The target is a C3H1-type domain-containing protein from an unclassified member of the Bacillota.

Target sequence: MSDMKLDILQLCVSPFRNEKITINEMSLDLGGIIDDYHRQKDALVTLLPLDTWQKVSSDPYALCVRRFYAHILSTDYDNNALPLDTCLKSGNIELQVVAFGKTCHKDDGCKYHHSEEGCPLMRKTRFLRILSEGTLSVNDRLEVSVCSNMQ

Starting binder, a 73-residue minibinder: MLSPKELIEKIRERVRRTDINPEKFTVRRRKPSSKKVRMFTVEAQPPPGGIDELLDILEDLEDELGVYIFLEN

The two are predicted to dock like this:
Amino acid sequence: MSDMKLDILQLCVSPFRNEKITINEMSLDLGGIIDDYHRQKDALVTLLPLDTWQKVSSDPYALCVRRFYAHILSTDYDNNALPLDTCLKSGNIELQVVAFGKTCHKDDGCKYHHSEEGCPLMRKTRFLRILSEGTLSVNDRLEVSVCSNMQ
Amino acid sequence: MLSPKELIEKIRERVRRTDINPEKFTVRRRKPSSKKVRMFTVEAQPPPGGIDELLDILEDLEDELGVYIFLEN
């Protein structure tokens, strides 16, 4: 099993749809991130490398950046890393990969549809389900682990 | 439980108030994804300038239905 480790570089919460604020400490329960809009849905946590976000958000034609946000911005990982069902652990917090990718809006001048590799948000974004309660802080480490309830 | 067929009809109902063609949508459950999450992909070809209006409609449906909806054009 991989011994991959990710450092948490930035944490964000969305208090309202399409709003994003940077926080230093994130509280999670099984219903979602405290003070986060996604609690009214399936309460998923979005993971993305900070470097990827910075590259995409610097593009003046990237319309999706006004509608996209990640809760955990981390150090980078390979496109193939963190497949479905992978668990990540930090202290008492356990998260599980349940989906990939942001779809790409090919029109509107964004250069991502000009890339043969496709949009980096599609390749790098992970959606995580919350498996335990606790707190994450900036500079915490997420490590690949065996899922507590995967049987 | 929301099905792709139910979702496409709700999208069509809302886009009929707009200039977006209601008959050019497909909806599927998003893959790869866990069966435990309610995620859908909507494939559509909105006219130039119509992408933001379509995204607003889809985000309103996300709020109403408690699901994730992704646009792929």

All structures and effects here come from computational prediction, and none has been confirmed by experiment.

Trial 1 makes three swaps in the binder, K36R, D63L and L71W, and predicted affinity decreases sharply. The model cannot place this variant with confidence, so only the old contacts offer clues. D63, on the binder's second helix, forms a salt bridge with target R17 and a hydrogen bond with target Y37, and leucine can do neither. That is a plausible cost, although the swaps at loop position 36 and strand position 71 may contribute.

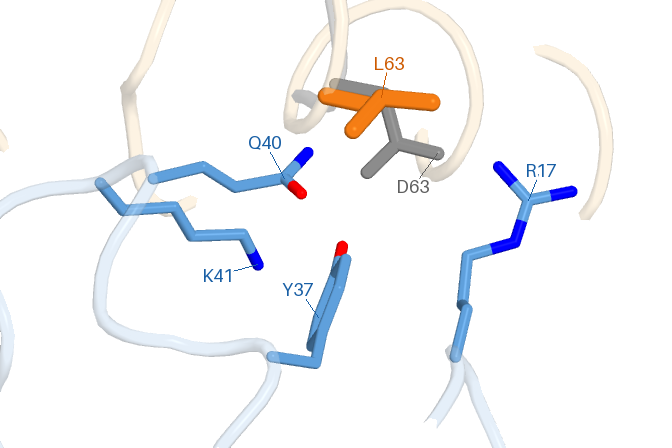
D63L in the variant laid onto the earlier pose, with the old side chain in gray, the new one in orange, and target R17, Y37, Q40 and K41 in blue. The close-ups each come from a single predicted structure, whose polar contacts are dashed; a bond that most other predictions lack is treated as absent in the text.

Trial 2 combines K36R and L71W with D56N, and it scores below the working design, still the starting sequence. The binder's R36 finds a salt bridge with target D85 and hydrogen bonds to Q96 and R129, while W71 lies against target H105 as the leucine did. On the second helix, however, N56 keeps only a hydrogen bond to target R67, where aspartate made a salt bridge. The lost charge may outweigh the new contacts, but the trial does not separate the three.

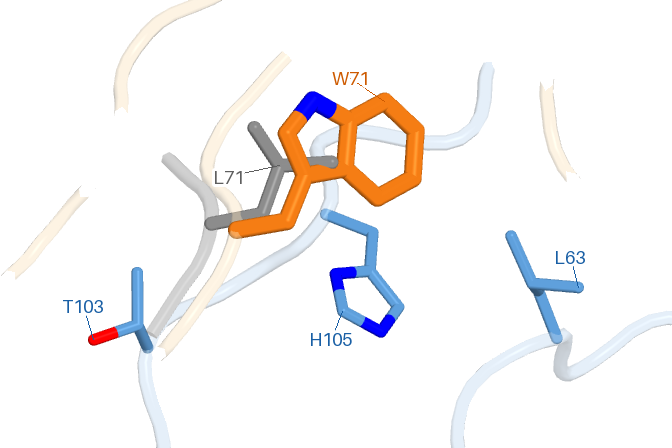
L71W shown with target L63, T103 and H105.

In trial 3, E62A leaves predicted binding essentially unchanged. The binder's E62, also on the second helix, rests against target K41 and pairs with its charge, whereas alanine hardly reaches it. The neighboring D63 picks up a salt bridge to K41, which may explain why the loss is tolerated. With no gain, the swap is not kept.

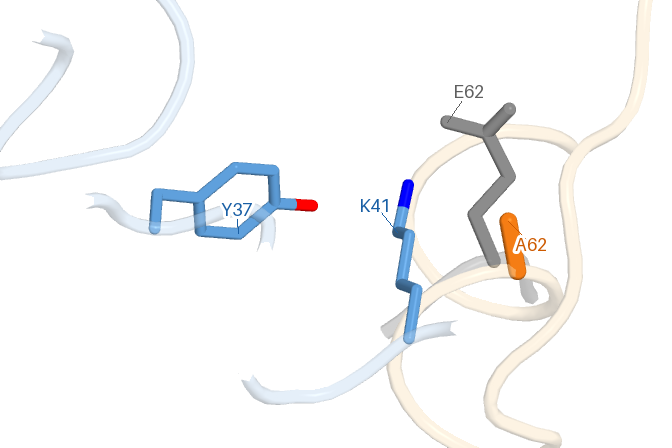
E62A shown with target Y37 and K41.

Trial 4 tries D52S alone, and predicted binding is greatly reduced. D52 sits early in the binder's second helix and holds target R67 through a salt bridge and a hydrogen bond involving the backbone. Serine makes no lasting contact with the target, probably because it is too short to engage the arginine and has no charge to attract it.

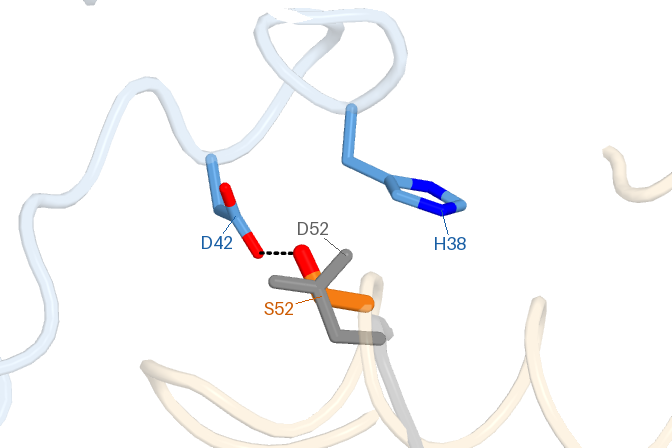
D52S with the old binder laid onto the new pose, shown with target H38 and D42.

Trial 5 brings together V37I, E59D and G66R, a set predicted to be very harmful. In the binder's loops, I37 keeps the valine's contacts with target L44 and V98, and R66 adds a hydrogen bond to the backbone of target Q40. The conspicuous loss is on the second helix, where E59 bridges target R17 and R67 and hydrogen bonds to N18. Aspartate, one methylene shorter, keeps the salt bridge to R67 but loses the one to R17 and the bond to N18. Binder S34 also loses its backbone pairing with target V98, so the damage may have several sources.

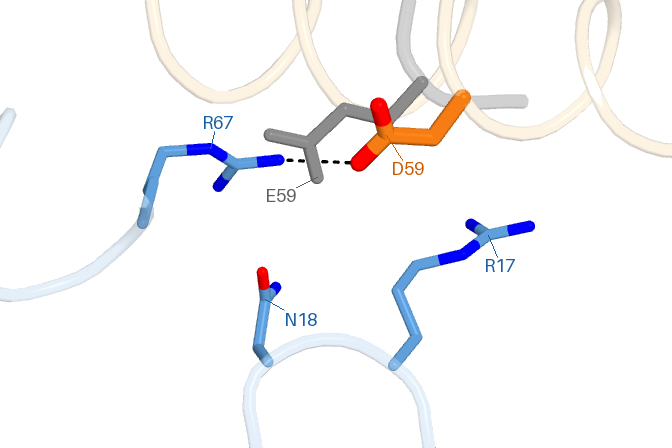
E59D shown with target R17, N18 and R67.

With R30F in trial 6, predicted affinity increases. The arginine in this binder loop hydrogen bonds to the backbone of target F100 and G101. Phenylalanine instead lies across target A99, F100, G101 and T103, and the binder's nearby P32 gains a backbone hydrogen bond with F100. This patch seems to reward a flat, nonpolar ring more than a flexible charged chain, which is costly to strip of water. The variant becomes the working design.

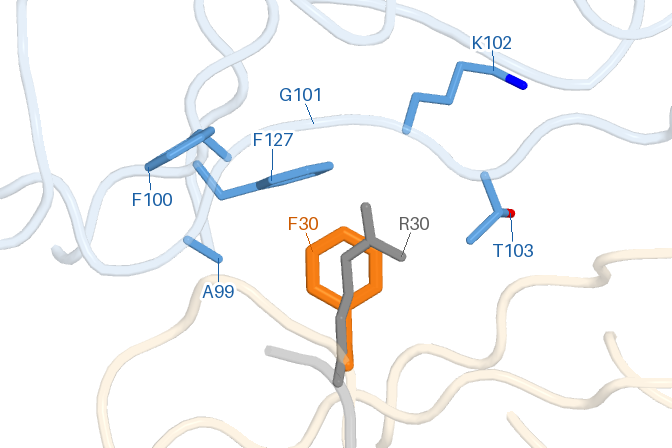
R30F shown with target A99, F100, G101, K102, T103 and F127.

Trial 7 introduces R38P, which scores far below the working design. R38, on the binder's second strand, sits against target D42 and hydrogen bonds to it through its backbone. Proline has no backbone NH to donate and fits poorly in a strand, and here it loses its hold on the target. The whole pose shifts, taking binder F30 off target A99 and F100.

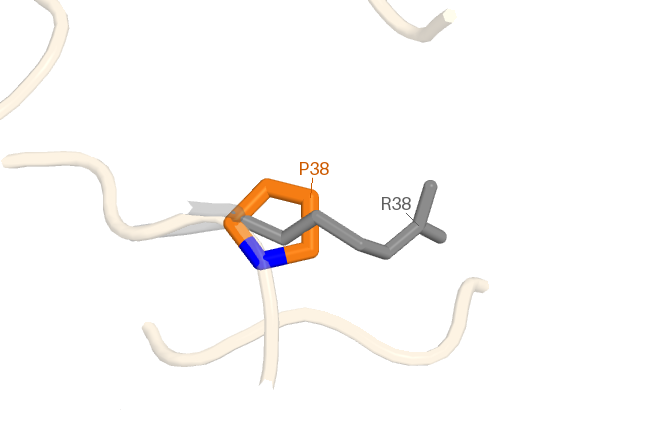
R38P with the old binder laid onto the new pose, and no target residue near enough to draw.

Trial 8 tests K36R by itself, and the swap is predicted to be harmless, though no help. The binder's K36 makes a backbone hydrogen bond to target R129, while arginine only grazes D42 and R129. The salt bridge to target D85 from trial 2 does not return, suggesting that this loop position has no firm partner. Lysine stays.

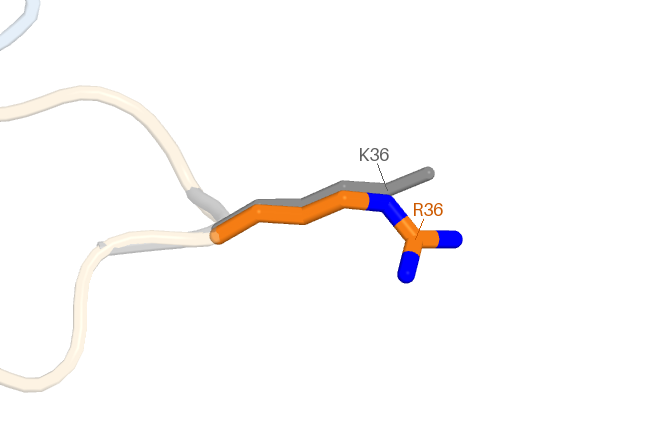
K36R, with no target residue near enough to draw.

Trial 9 makes T26S, D52Q and L71W, and predicted binding is improved. Position 26, on the binder's first strand, has no persistent target contact with either side chain. Q52 trades the aspartate's salt bridges with target R66 and R67 for a hydrogen bond to R67. Set beside the serine result, this suggests that reaching the arginine with a polar group matters more than charge here. On the third strand, W71 loses the leucine's backbone hydrogen bond to target T103 but offers a broad ring to H105, and binder E72 settles against target K106. No swap can be credited alone, and all three pass into the working design.

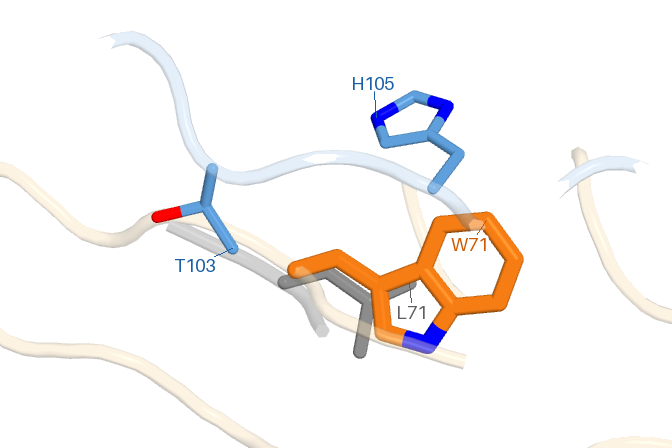
L71W shown with target T103 and H105.

For trial 10 the swaps are M39I, D56N and V67D, and predicted affinity decreases steeply. No reliable pose emerges. In the working design, M39 extends from the second strand to target L44, A99 and F127, a nonpolar cluster that the shorter, branched isoleucine may fit poorly. D56N again removes a charge facing target R67, and V67D puts an acid in a binder loop that only brushes target K41. Any of these could be responsible.

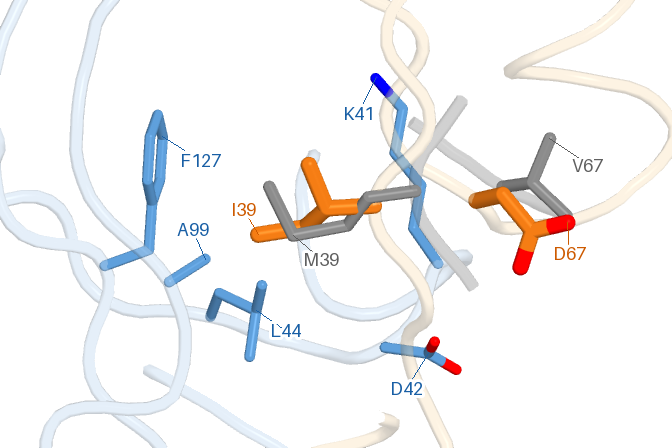
M39I and V67D in the variant laid onto the earlier pose, shown with target K41, D42, L44, A99 and F127.

Trial 11, with V37E, D56V and E59D, is predicted to be severely harmful. The model gives no trustworthy pose, but each swap disturbs an existing contact. Glutamate brings a charge to where binder V37 meets the hydrophobic target L44 and V98, valine at 56 cannot pair with target R67, and the acid at 59 is shortened again. Their separate costs are unknown.

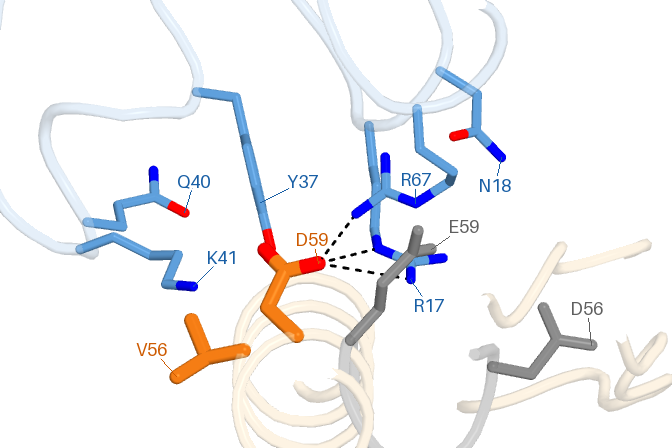
E59D and D56V shown with target R17, N18, Y37, Q40, K41 and R67.

Trial 12 combines E59D, Y68F and E72K, and it scores well below the working design. As before, binder D59 keeps its salt bridge to target R67 and loses the one to R17. On the third strand, F68 still lies against target H38, K41 and D42, but lacks the tyrosine's contact with L44, including the hydrogen bond to its backbone. K72 replaces a salt bridge to target K106 with a like charge and no longer touches that residue. Each swap gives up a polar interaction, and the losses may add up.

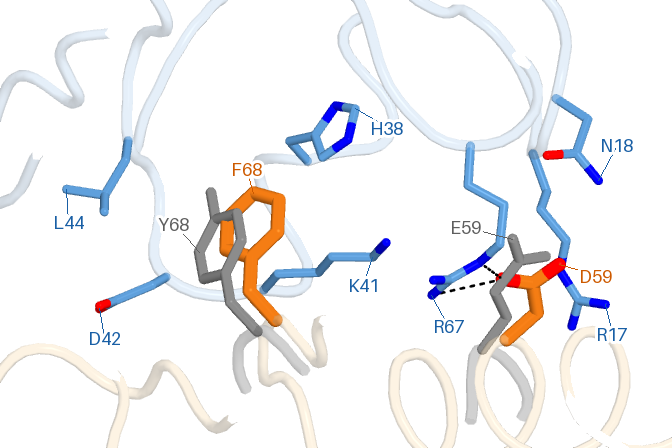
Y68F and E59D shown with target R17, N18, H38, K41, D42, L44 and R67.

In trial 13, E59H alone leaves predicted binding much reduced. Histidine still nestles against target R17 and R67 and hydrogen bonds to both, but the two salt bridges and the bond to N18 are gone. Filling the space is apparently not enough. Together with the aspartate variants, this suggests that binder position 59 needs both a negative charge and the length to share it between two arginines.

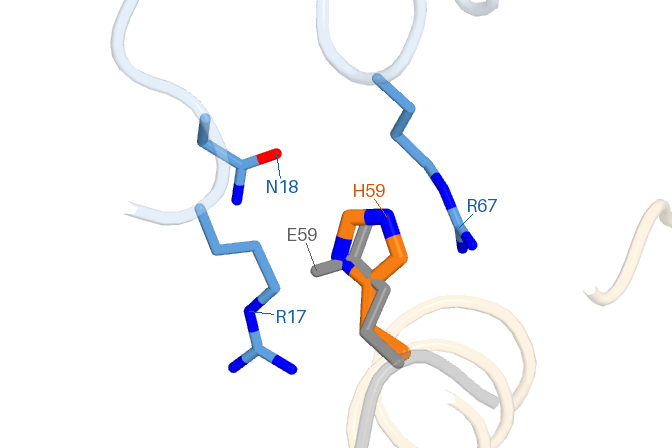
E59H shown with target R17, N18 and R67.

Trial 14 makes K31I, F70Y and E72D, and predicted affinity decreases by a wide margin. The variant's placement is too uncertain to read. Binder K31, in a loop, has no regular partner on the target. F70Y adds a hydroxyl to a third-strand ring that rests on target F127, and E72D shortens the acid that reaches target K106. These two are the more obvious suspects, though neither is tested alone.

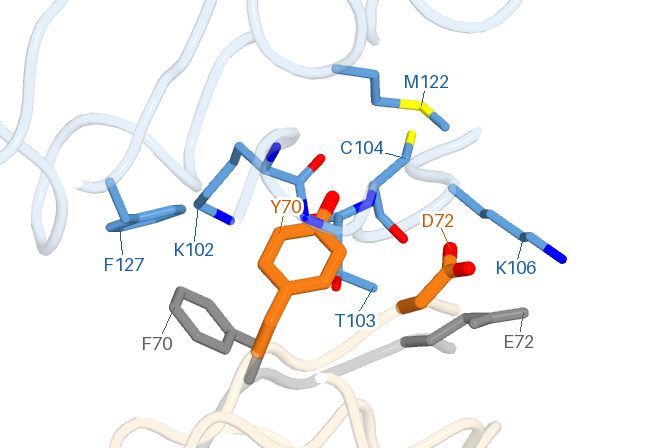
E72D and F70Y in the variant laid onto the earlier pose, shown with target K102, T103, C104, K106, M122 and F127.

Trial 15 tries the conservative R38K, which is predicted to be harmful. Lysine keeps the backbone hydrogen bond and close contact with target D42 but does not form the arginine's salt bridge, and binder V37 slips off target L44. The broader guanidinium group probably meets the carboxylate more readily. The penalty is smaller than with proline, consistent with the backbone bond surviving.

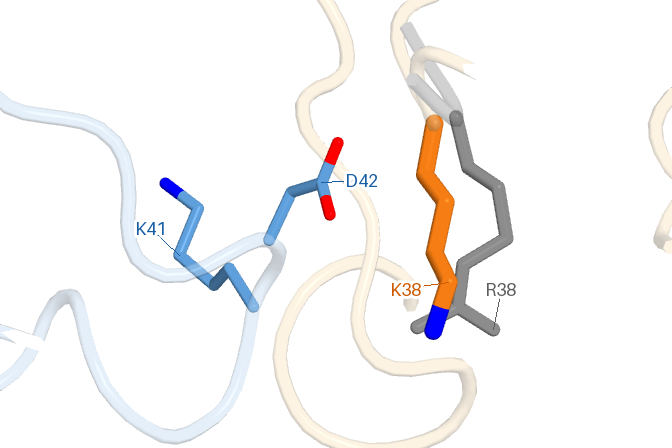
R38K shown with target K41 and D42.

With V37K in trial 16, predicted binding is strongly reduced. The model settles on no dependable pose. Because binder V37 lies against target L44 and V98, the likely problem is a long, charged side chain in a spot suited to a compact hydrophobic one.

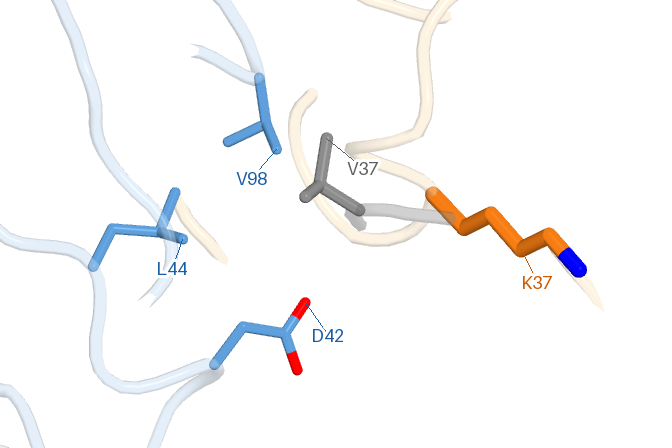
V37K in the variant laid onto the earlier pose, shown with target D42, L44 and V98.

Trial 17 adds a single hydroxyl with F30Y, and the variant scores far below the working design. Binder Y30 hydrogen bonds to the backbone of target F100, G101 and K102, but the phenylalanine's snug contact with A99, F100 and G101 disappears. The starting arginine also bonded to this backbone and also scored below phenylalanine. Both results suggest that nonpolar contact is worth more here than hydrogen bonds.

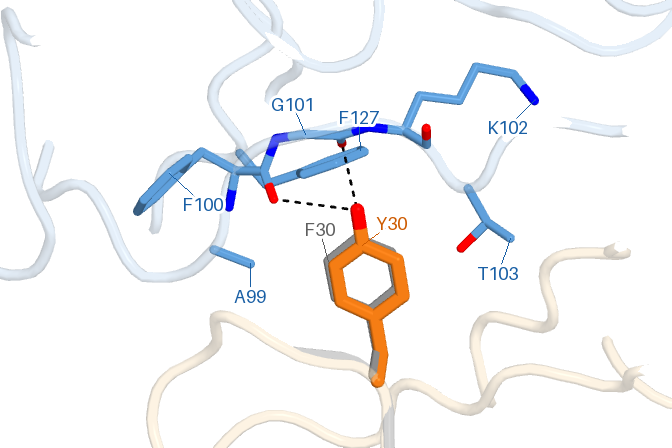
F30Y shown with target A99, F100, G101, K102, T103 and F127.

Trial 18 combines F30I, V37H and E72Y, and predicted affinity decreases drastically. There is no credible pose to inspect. The swaps remove the binder's flat ring from target A99 to G101, put a polar ring beside target L44 and V98, and take away the acid paired with target K106. The blame cannot be divided among them.

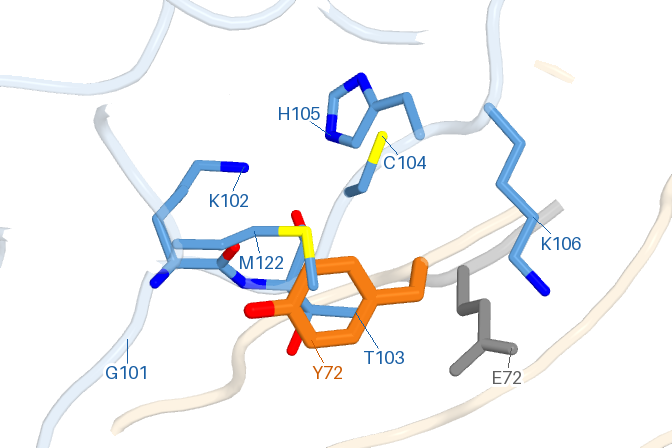
E72Y in the variant laid onto the earlier pose, shown with target G101 through K106 and M122.

The best design overall is the one from trial 9, carrying T26S, R30F, D52Q and L71W. It scores far above the starting binder, and its interface is predicted with confidence.

Final sequence: MLSPKELIEKIRERVRRTDINPEKFSVRRFKPSSKKVRMFTVEAQPPPGGIQELLDILEDLEDELGVYIFWEN

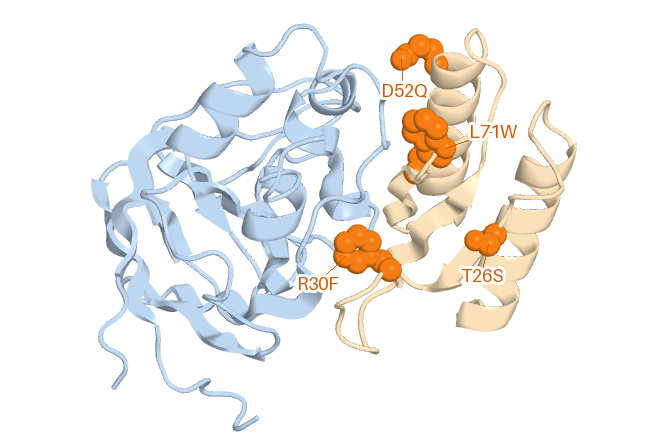
The final complex, with the target in pale blue, the binder in pale orange, and side chains that differ from the start as orange spheres.

The predictions favor a binder that covers this target's nonpolar patches and answers its charges with side chains of the right length. They prefer phenylalanine at binder position 30 over target A99 to G101, and a compact hydrophobe at 37 against L44 and V98. M39 and F70 meet target F127, Y68 sits among H38 to L44, and W71 covers H105, though these four were only changed alongside other swaps. Binder P32 and S34 add backbone pairing with target F100 and V98.

On the charged side, the predictions favor glutamate at binder position 59 between target R17 and R67, arginine at 38 against D42, and a polar side chain at 52 long enough to reach R67. The binder's acids at 56, 63 and 72 also look worth keeping, on the weaker evidence of combined swaps, while 36 tolerates arginine and 62 tolerates alanine. The changes they disfavor are a polar group at 30, a charge at 37, proline or lysine at 38, serine at 52, and a shortened or neutral side chain at 59.